The surface that this antibody Fv covered on its target, a DUF2508 family protein from Paenibacillus, was mostly helical. Aromatic and aliphatic side chains lay among glutamates, with a short loop joining two of the helices. All structures and binding changes described here were computed by a model, and none was measured.

Target: MKRLWHGAKKWGQWWNRKERERQEAIELDRLLLVQEIQKAHKEWVTAQLRFEYVMEKEQIDYAVFALEAAEKRFEMLLKQAKGMQITQAEVCAGRSMEGSS

Starting binder: VH: EVQLLESGGGLVQPGGSLRLSCAASGFTFSTYTMSWVRQAPGKGLEWVSSINWNSVIIYYADSVKGRFTISRDNSKNTLYLQMNSLRAEDTAVYYCARFTAWLGFSPDDQAVWGQGTTVTVSS VL: QAVLTQPASLSASPGASASLTCTLRSGISVDVKEIYWYQQKPGSPPQYLLRYLLDFYKQQGSGVPSRFSGSKDASANAGILLISGLQSEDEADYYCMIHHRLIFVFGGGTKLTVL

Predicted starting complex, target first:
Amino acid sequence: MKRLWHGAKKWGQWWNRKERERQEAIELDRLLLVQEIQKAHKEWVTAQLRFEYVMEKEQIDYAVFALEAAEKRFEMLLKQAKGMQITQAEVCAGRSMEGSS
Amino acid sequence: EVQLLESGGGLVQPGGSLRLSCAASGFTFSTYTMSWVRQAPGKGLEWVSSINWNSVIIYYADSVKGRFTISRDNSKNTLYLQMNSLRAEDTAVYYCARFTAWLGFSPDDQAVWGQGTTVTVSS
Amino acid sequence: QAVLTQPASLSASPGASASLTCTLRSGISVDVKEIYWYQQKPGSPPQYLLRYLLDFYKQQGSGVPSRFSGSKDASANAGILLISGLQSEDEADYYCMIHHRLIFVFGGGTKLTVL
Repeated sequence: MKRLWHGAKKWGQWWNRKERERQEAIELDRLLLVQEIQKAHKEWVTAQLRFEYVMEKEQIDYAVFALEAAEKRFEMLLKQAKGMQITQAEVCAGRSMEGSS
Repeated sequence: EVQLLESGGGLVQPGGSLRLSCAASGFTFSTYTMSWVRQAPGKGLEWVSSINWNSVIIYYADSVKGRFTISRDNSKNTLYLQMNSLRAEDTAVYYCARFTAWLGFSPDDQAVWGQGTTVTVSS
Repeated sequence: QAVLTQPASLSASPGASASLTCTLRSGISVDVKEIYWYQQKPGSPPQYLLRYLLDFYKQQGSGVPSRFSGSKDASANAGILLISGLQSEDEADYYCMIHHRLIFVFGGGTKLTVL
């Protein structure tokens, strides 16, 4: 009984540690995705401004491609966030980017 | 206070020409993209054309491409629309509008509409 | 296929809520489009109500009552204008707009009747 008890307790401690490690990895993946979404949004806004304030006609095609790429990256990350059931509140809690003037 | 005031509408025959003007006040006109939007009688809103701050980016709806020319004079705070080869389907109220594509949340970043000027194309 | 589709009309009672939809064409994801909303009363130009991209990236128009709000229904690929506590002055035409492929595109508009 004592040896079975120690073996079962050791396996239960191992299983609890494995479950905790899995949960920590999930939380890290969610945090990194939130940060990538905030970065992609900022880059998309920047690309919109660069397009709006293009100085020369020769820059238009580059500005258009950059804007479209930034939009697609943002879309891709939002789809990934839905698959992870990340809420808009979680994305917002990472940082308030709209409060800066 | 931000204001847009259109003028130059009227009655014109098919194939004729007309030039619309939009006088802007109450904001720094020279930093904003400006647009024309029209509304045929009893119909919805249709975007016509846009021009950025320095006239480098100019776009037209397919329905007016080649016939209409948007321009601006930043020293006069005025937006223009030269309409040539007018057709009956161009009959509408024409609105001058300031839409901003850039993402600001100040009161100066809000969309603003003029009162409109009426263009009637009829024999 | 229209880029933006709005129902032609909607009726609701005073004090109730109205949910106005703006559905994007297949192939254009509502998730990354800022949806602009305008109100137009008879004989008047349109007026800006609000814009909505995400809950942390939205703007209420100056002087627009808080009973007007924007959201999205991703499963329907649609933007939503919610008007709560309906009042008789809310009877108007409502247009959605997006910036897509470098141009502005309007929906066909919804006539809201408050009965």

Binder residues carry the prefix HC (heavy chain) or LC (light chain), and unprefixed residues belong to the target. Numbering is sequential along each chain and follows no antibody scheme.

At the start, the heavy chain held the target's loop and its flanks. HC T31, HC T33, HC N52 and HC N54 made hydrogen bonds along E52 to V54, while HC W53, HC V56 and HC I57 covered nearby side chains, including F51, Y53, M55 and I60. The light chain spread across the helices, reaching W44, F74, Q88 and C92.

In trial 1, LC D31M left predicted affinity essentially unchanged, and the starting design was retained. The aspartate in CDR-L1 had formed a salt bridge with K82, whereas methionine only grazed L78. The bridge was probably worth little, or new CDR-L2 contacts with H41 and V45 offset its loss.

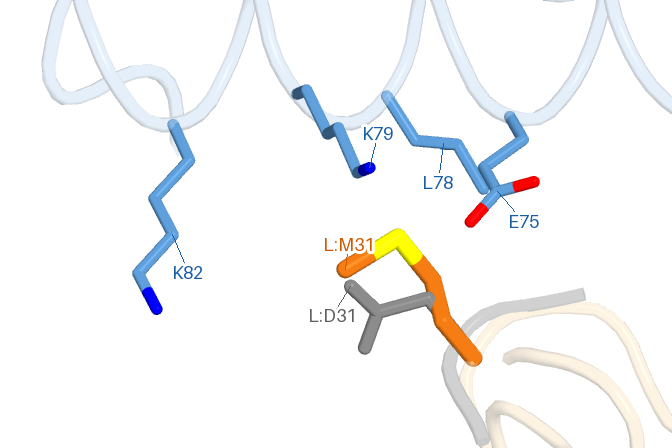
LC D31M, with the old side chain in gray, the new one in orange, and target residues E75, L78, K79 and K82 in blue. Each close-up shows one of several predicted models, with close polar atoms joined by dashes; the description keeps to bonds found in a majority of the models.

Trial 2, HC W102R + LC F56A, brought a predicted gain and became the best design so far. In CDR-H3, tryptophan had only brushed L49 and E52, but arginine lay against L49 and hydrogen-bonded to Y53, a fit that suits its aliphatic stem and polar tip. In CDR-L2, alanine gave up the phenylalanine's contact with V91, stayed against C92 and gained a backbone hydrogen bond to R95. HC L103 also met W44, and LC Y57 met R95. Either substitution, or both, could have supplied the gain.

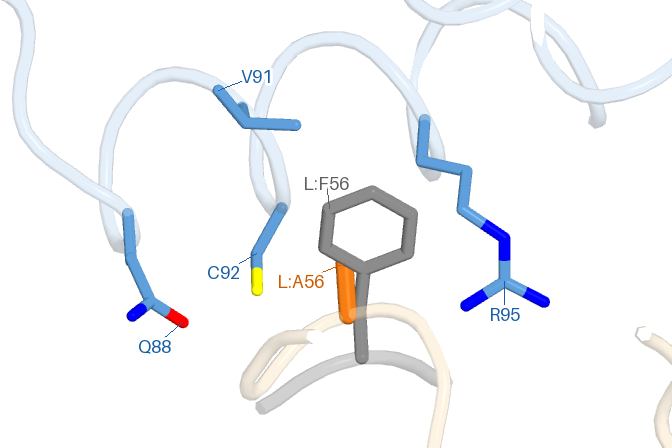
LC F56A beside target residues Q88, V91, C92 and R95.

Predicted affinity decreased with HC W53H + HC F99L in trial 3, and the pair was dropped. The tryptophan in CDR-H2 had spanned Y53 and M55. Histidine kept Y53 and hydrogen-bonded to the E52 backbone, but no longer covered M55. Position 99 in CDR-H3 made no lasting target contact with either side chain.

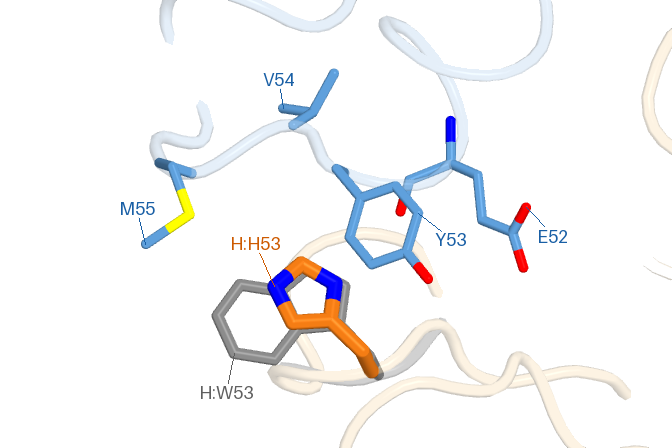
HC W53H with target residues E52, Y53, V54 and M55.

Trial 4 tested HC W53H alone, which also ranked worse than the best design so far and was not kept. Histidine again traded M55 for the bond to E52, and HC L103 lost contact with W44. The broad indole ring was apparently worth more here than an added hydrogen bond.

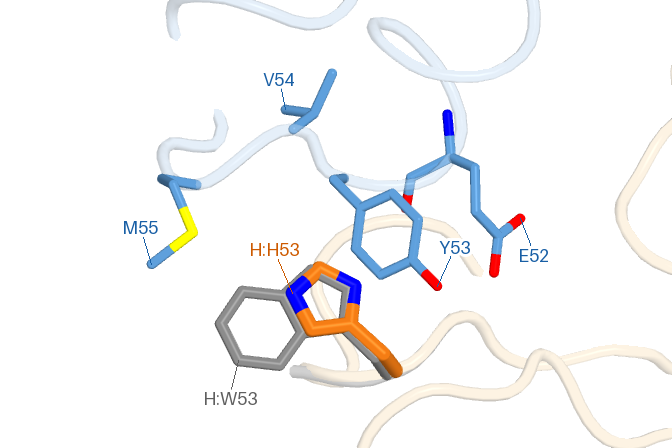
HC W53H as a single substitution, beside target residues E52 to M55.

With LC H100R in trial 5, predicted affinity increased, and the substitution was carried forward. The CDR-L3 histidine had no stable partner on the target, while the longer, positively charged arginine formed a salt bridge with E68. This pairing plausibly drove the gain, although other contacts shifted too. HC Y59 met F51, HC F105 met V45, and LC R101 made a backbone hydrogen bond to Q48, while LC K33 lost its salt bridge with E71 and LC L102 left V64.

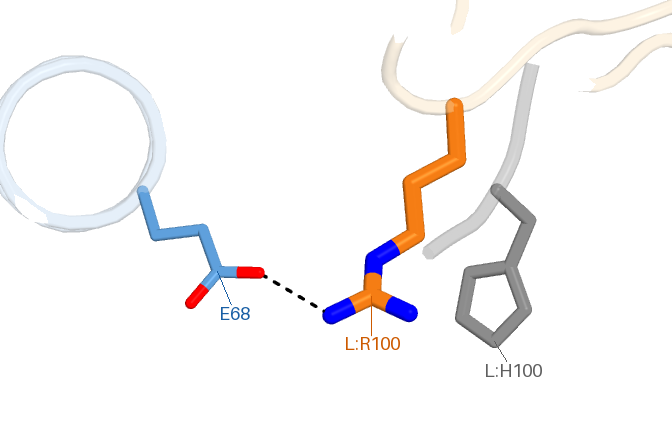
LC H100R and target residue E68.

HC G104D, in trial 6, ranked about level with the best design so far and was not adopted. The CDR-H3 glycine had skimmed H41, and aspartate only skimmed V45 and R95, so its charge found no firm partner. LC A56 gained V91, while the recent contacts of HC F105 with V45 and LC R101 with Q48 disappeared.

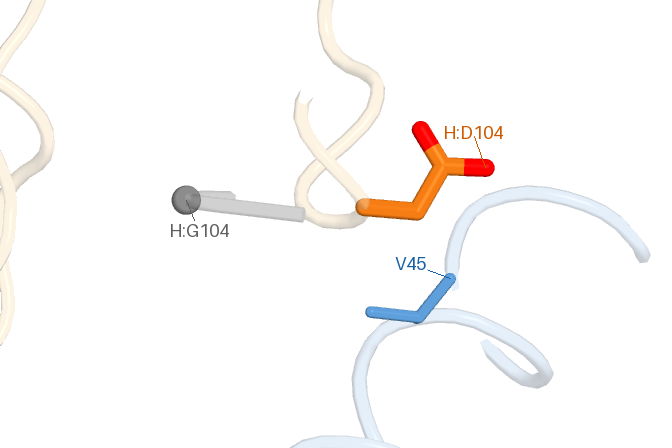
HC G104D near target residue V45, with the old binder laid onto the new pose.

Trial 7 combined HC T33R + LC D55T and produced a large predicted loss, so both were discarded. In CDR-H1, arginine replaced the threonine's hydrogen bond to E52 with a salt bridge. In CDR-L2, threonine lost the aspartate's backbone hydrogen bond to Q88 and sat loosely by Q88 and C92. Despite some new packing elsewhere, HC A101 left Q48, and HC L103 moved from W44 and V45 to L49. The bulky arginine may have displaced CDR-H3, but the trial could not separate the two substitutions.

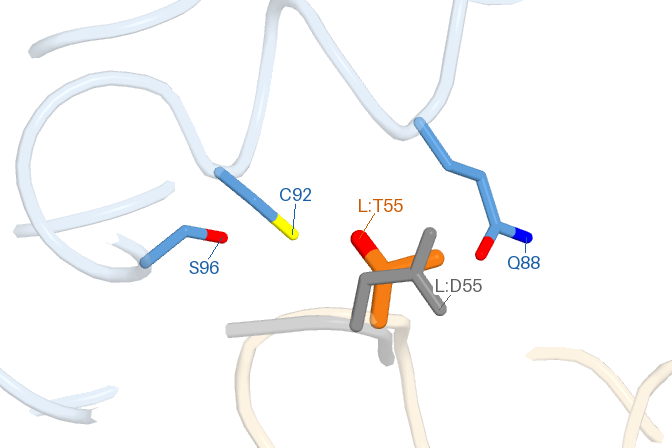
LC D55T with target residues Q88, C92 and S96.

In trial 8, HC T33N + LC V32M made no appreciable difference to predicted affinity, and neither was kept. Asparagine preserved the hydrogen bond to E52. Methionine in CDR-L1 added W44 and E71 to the valine's contacts with F74 and E75, but LC L53 lost W44 and HC L103 lost V45. Packing seemed to have been redistributed more than improved.

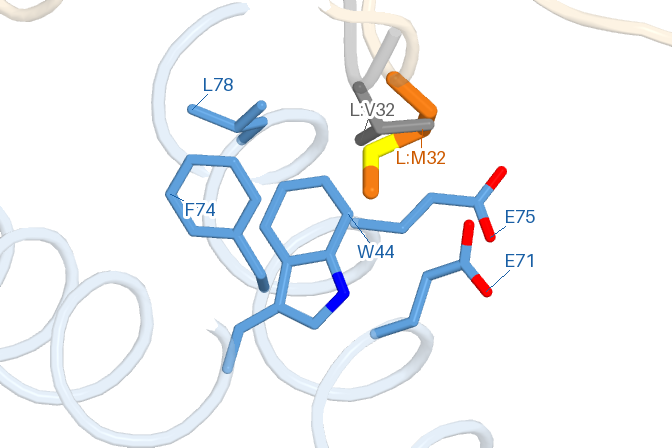
LC V32M among target residues W44, E71, F74, E75 and L78.

The ranking held steady for HC F99L + HC L103P in trial 9, leaving the best design so far in place. HC position 99 again stayed clear of the target. HC L103 had made a backbone hydrogen bond to H41 and rested on W44, V45 and Q48. Proline, which has no backbone NH, lacked that bond and lay on V45 and L49. The contacts did not explain why this was tolerated.

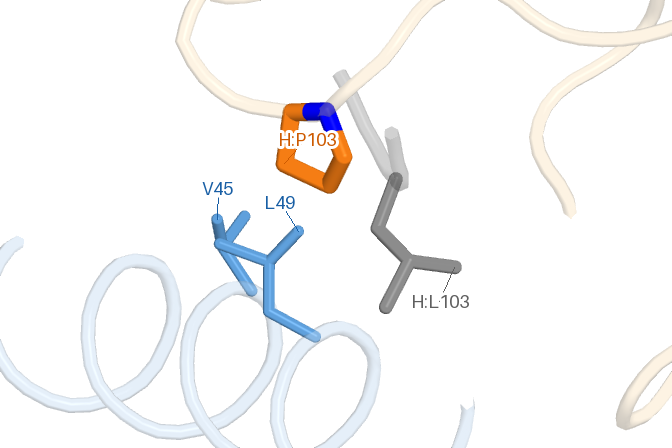
HC L103P by target residues V45 and L49, with the old binder laid onto the new pose.

Trial 10, LC L54R, ranked worse and was set aside. Arginine kept the CDR-L2 leucine's contact with Q88 and also reached L78, while HC F105 lost V45. Placing a charge against a largely nonpolar patch may have cost more than the added packing returned.

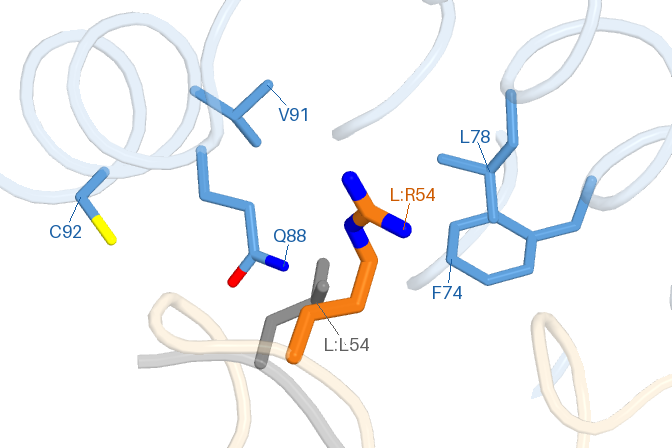
LC L54R with target residues F74, L78, Q88, V91 and C92.

HC Q110E + LC E34V ranked better in trial 11, and both joined the best design so far. Neither position, in CDR-H3 and CDR-L1 respectively, had a persistent target contact before or after. Elsewhere, LC L54 gained F74 and L78 and LC V32 gained E71, while HC F105 lost V45 and LC R101 lost its bond to Q48. The effect was presumably indirect, perhaps through loop positioning, and could not be assigned to either substitution.

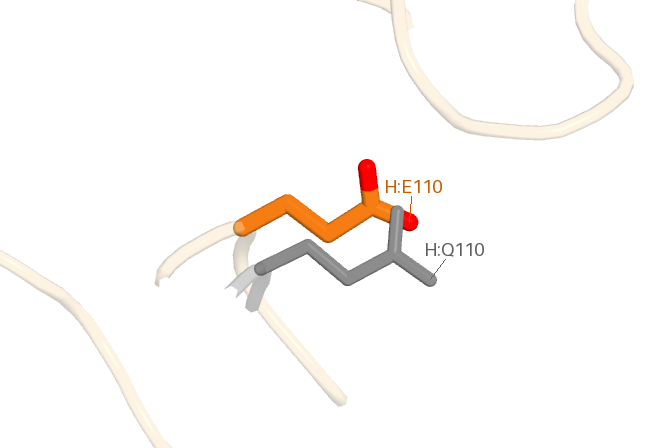
HC Q110E, with no target residue near enough to be drawn.

In trial 12, LC Y52V + LC R101V gave a predicted loss and was dropped. The CDR-L2 tyrosine had only a glancing contact with Q88, which valine lost. In CDR-L3, valine retained the arginine's packing against F51 and V64 but could not replace its salt bridge with E68. The missing charge was a likely cause, though the tyrosine may also have supported its own loop.

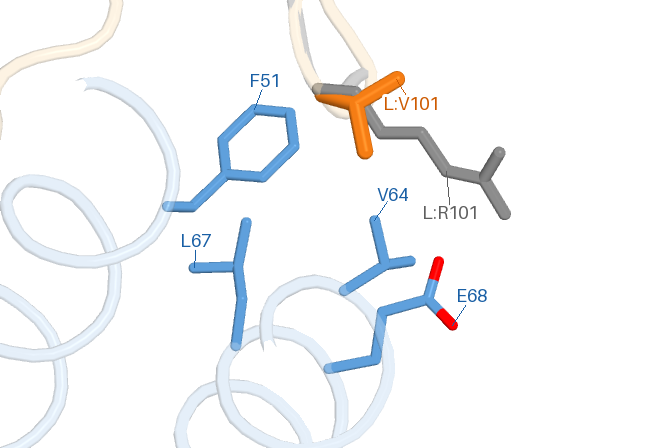
LC R101V beside target residues F51, V64, L67 and E68.

Predicted affinity stayed about the same with HC L103Y in trial 13, so leucine remained. Tyrosine preserved the backbone hydrogen bond to H41 and the contacts with W44 and V45, and added Q48. The site appeared to accommodate a larger side chain without rewarding it.

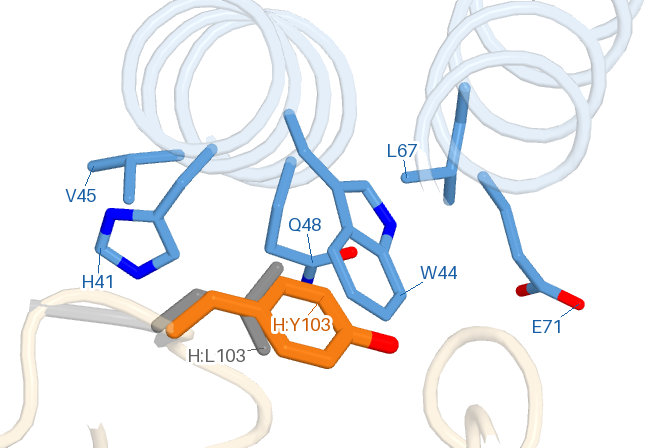
HC L103Y with target residues H41, W44, V45, Q48, L67 and E71.

Trial 14, LC D55F, decreased predicted affinity and was not carried forward. Aspartate had rested against Q88 and made a backbone hydrogen bond to it, whereas phenylalanine scarcely reached Q88 or C92. Its neighbours loosened too: LC L54 lost L78, LC A56 lost V91, and LC Y57 lost F74. Since the bond had also vanished with threonine, aspartate probably helped to shape CDR-L2.

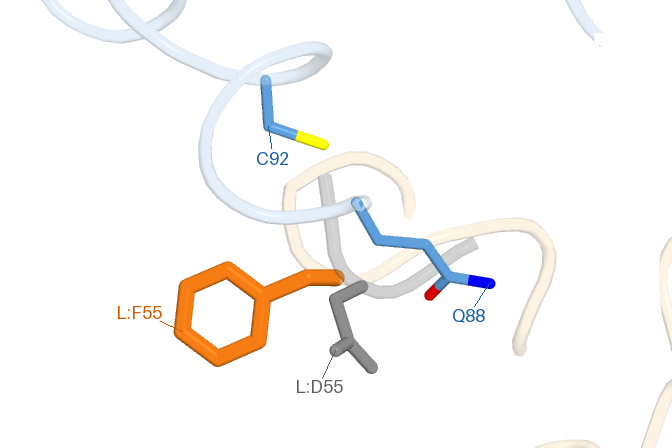
LC D55F next to target residues Q88 and C92.

HC A101Q + LC Y57S ranked worse in trial 15 and was discarded. Alanine in CDR-H3 had sat against Q48, but glutamine merely brushed E52. The CDR-L2 tyrosine had spanned H41, F74 and R95, while the much smaller serine kept only a faint contact with H41, and LC L54 and LC A56 also lost packing. Removing the ring was a plausible cause, although neither substitution was tested alone.

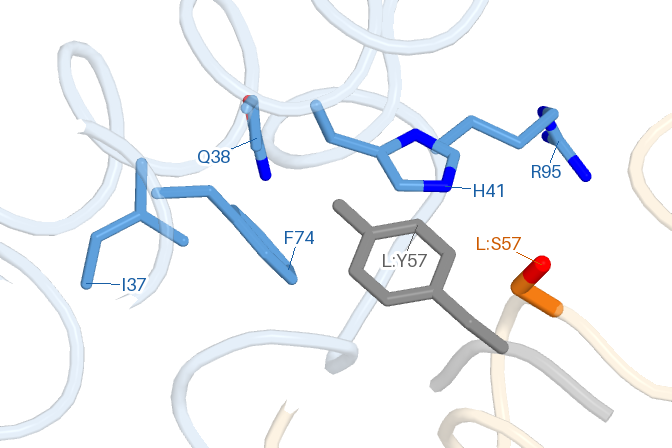
LC Y57S among target residues I37, Q38, H41, F74 and R95.

The best design overall came from trial 11. It carried HC W102R + HC Q110E + LC E34V + LC F56A + LC H100R, ranked far better than the start, and had a confidently predicted interface.

Final binder: VH: EVQLLESGGGLVQPGGSLRLSCAASGFTFSTYTMSWVRQAPGKGLEWVSSINWNSVIIYYADSVKGRFTISRDNSKNTLYLQMNSLRAEDTAVYYCARFTARLGFSPDDEAVWGQGTTVTVSS VL: QAVLTQPASLSASPGASASLTCTLRSGISVDVKVIYWYQQKPGSPPQYLLRYLLDAYKQQGSGVPSRFSGSKDASANAGILLISGLQSEDEADYYCMIHRRLIFVFGGGTKLTVL

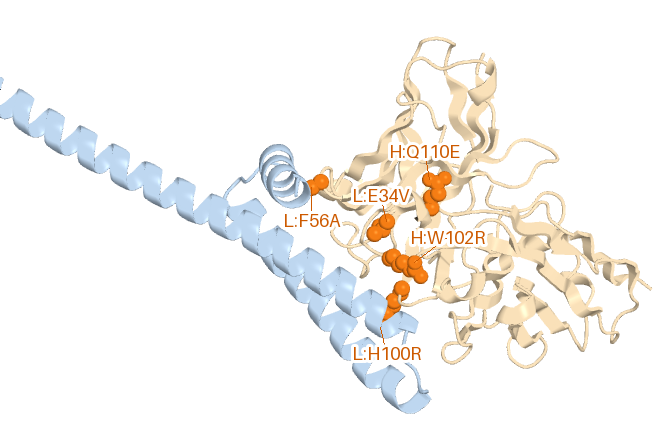
The final complex, with the target in pale blue, the binder in pale orange and side chains that differ from the start as orange spheres.

Around the target's loop, the predictions favored a broad aromatic at HC 53 over Y53 and M55, with a compact hydrogen-bonding residue, threonine or asparagine, at HC 33 facing E52. They favored arginine where it could reach a glutamate. The clearest case was LC 100 at E68, while paired substitutions pointed to LC 101 at E68 and to HC 102, which in the final model engaged E52 as well as L49 and Y53.

On the patch formed by F74, L78 and Q88 to R95, the favored CDR-L2 had leucine at LC 54 and aspartate at LC 55. Alanine at LC 56 and tyrosine at LC 57 were supported only by paired changes, as were HC E110 and LC V34 outside the contact surface. LC 31, LC 32, HC 103 and HC 104 tolerated the changes tried without a predicted gain. The predictions argued against a smaller ring at HC 53, arginine at LC 54 and a bulky aromatic at LC 55, and most strongly against combining arginine at HC 33 with threonine at LC 55.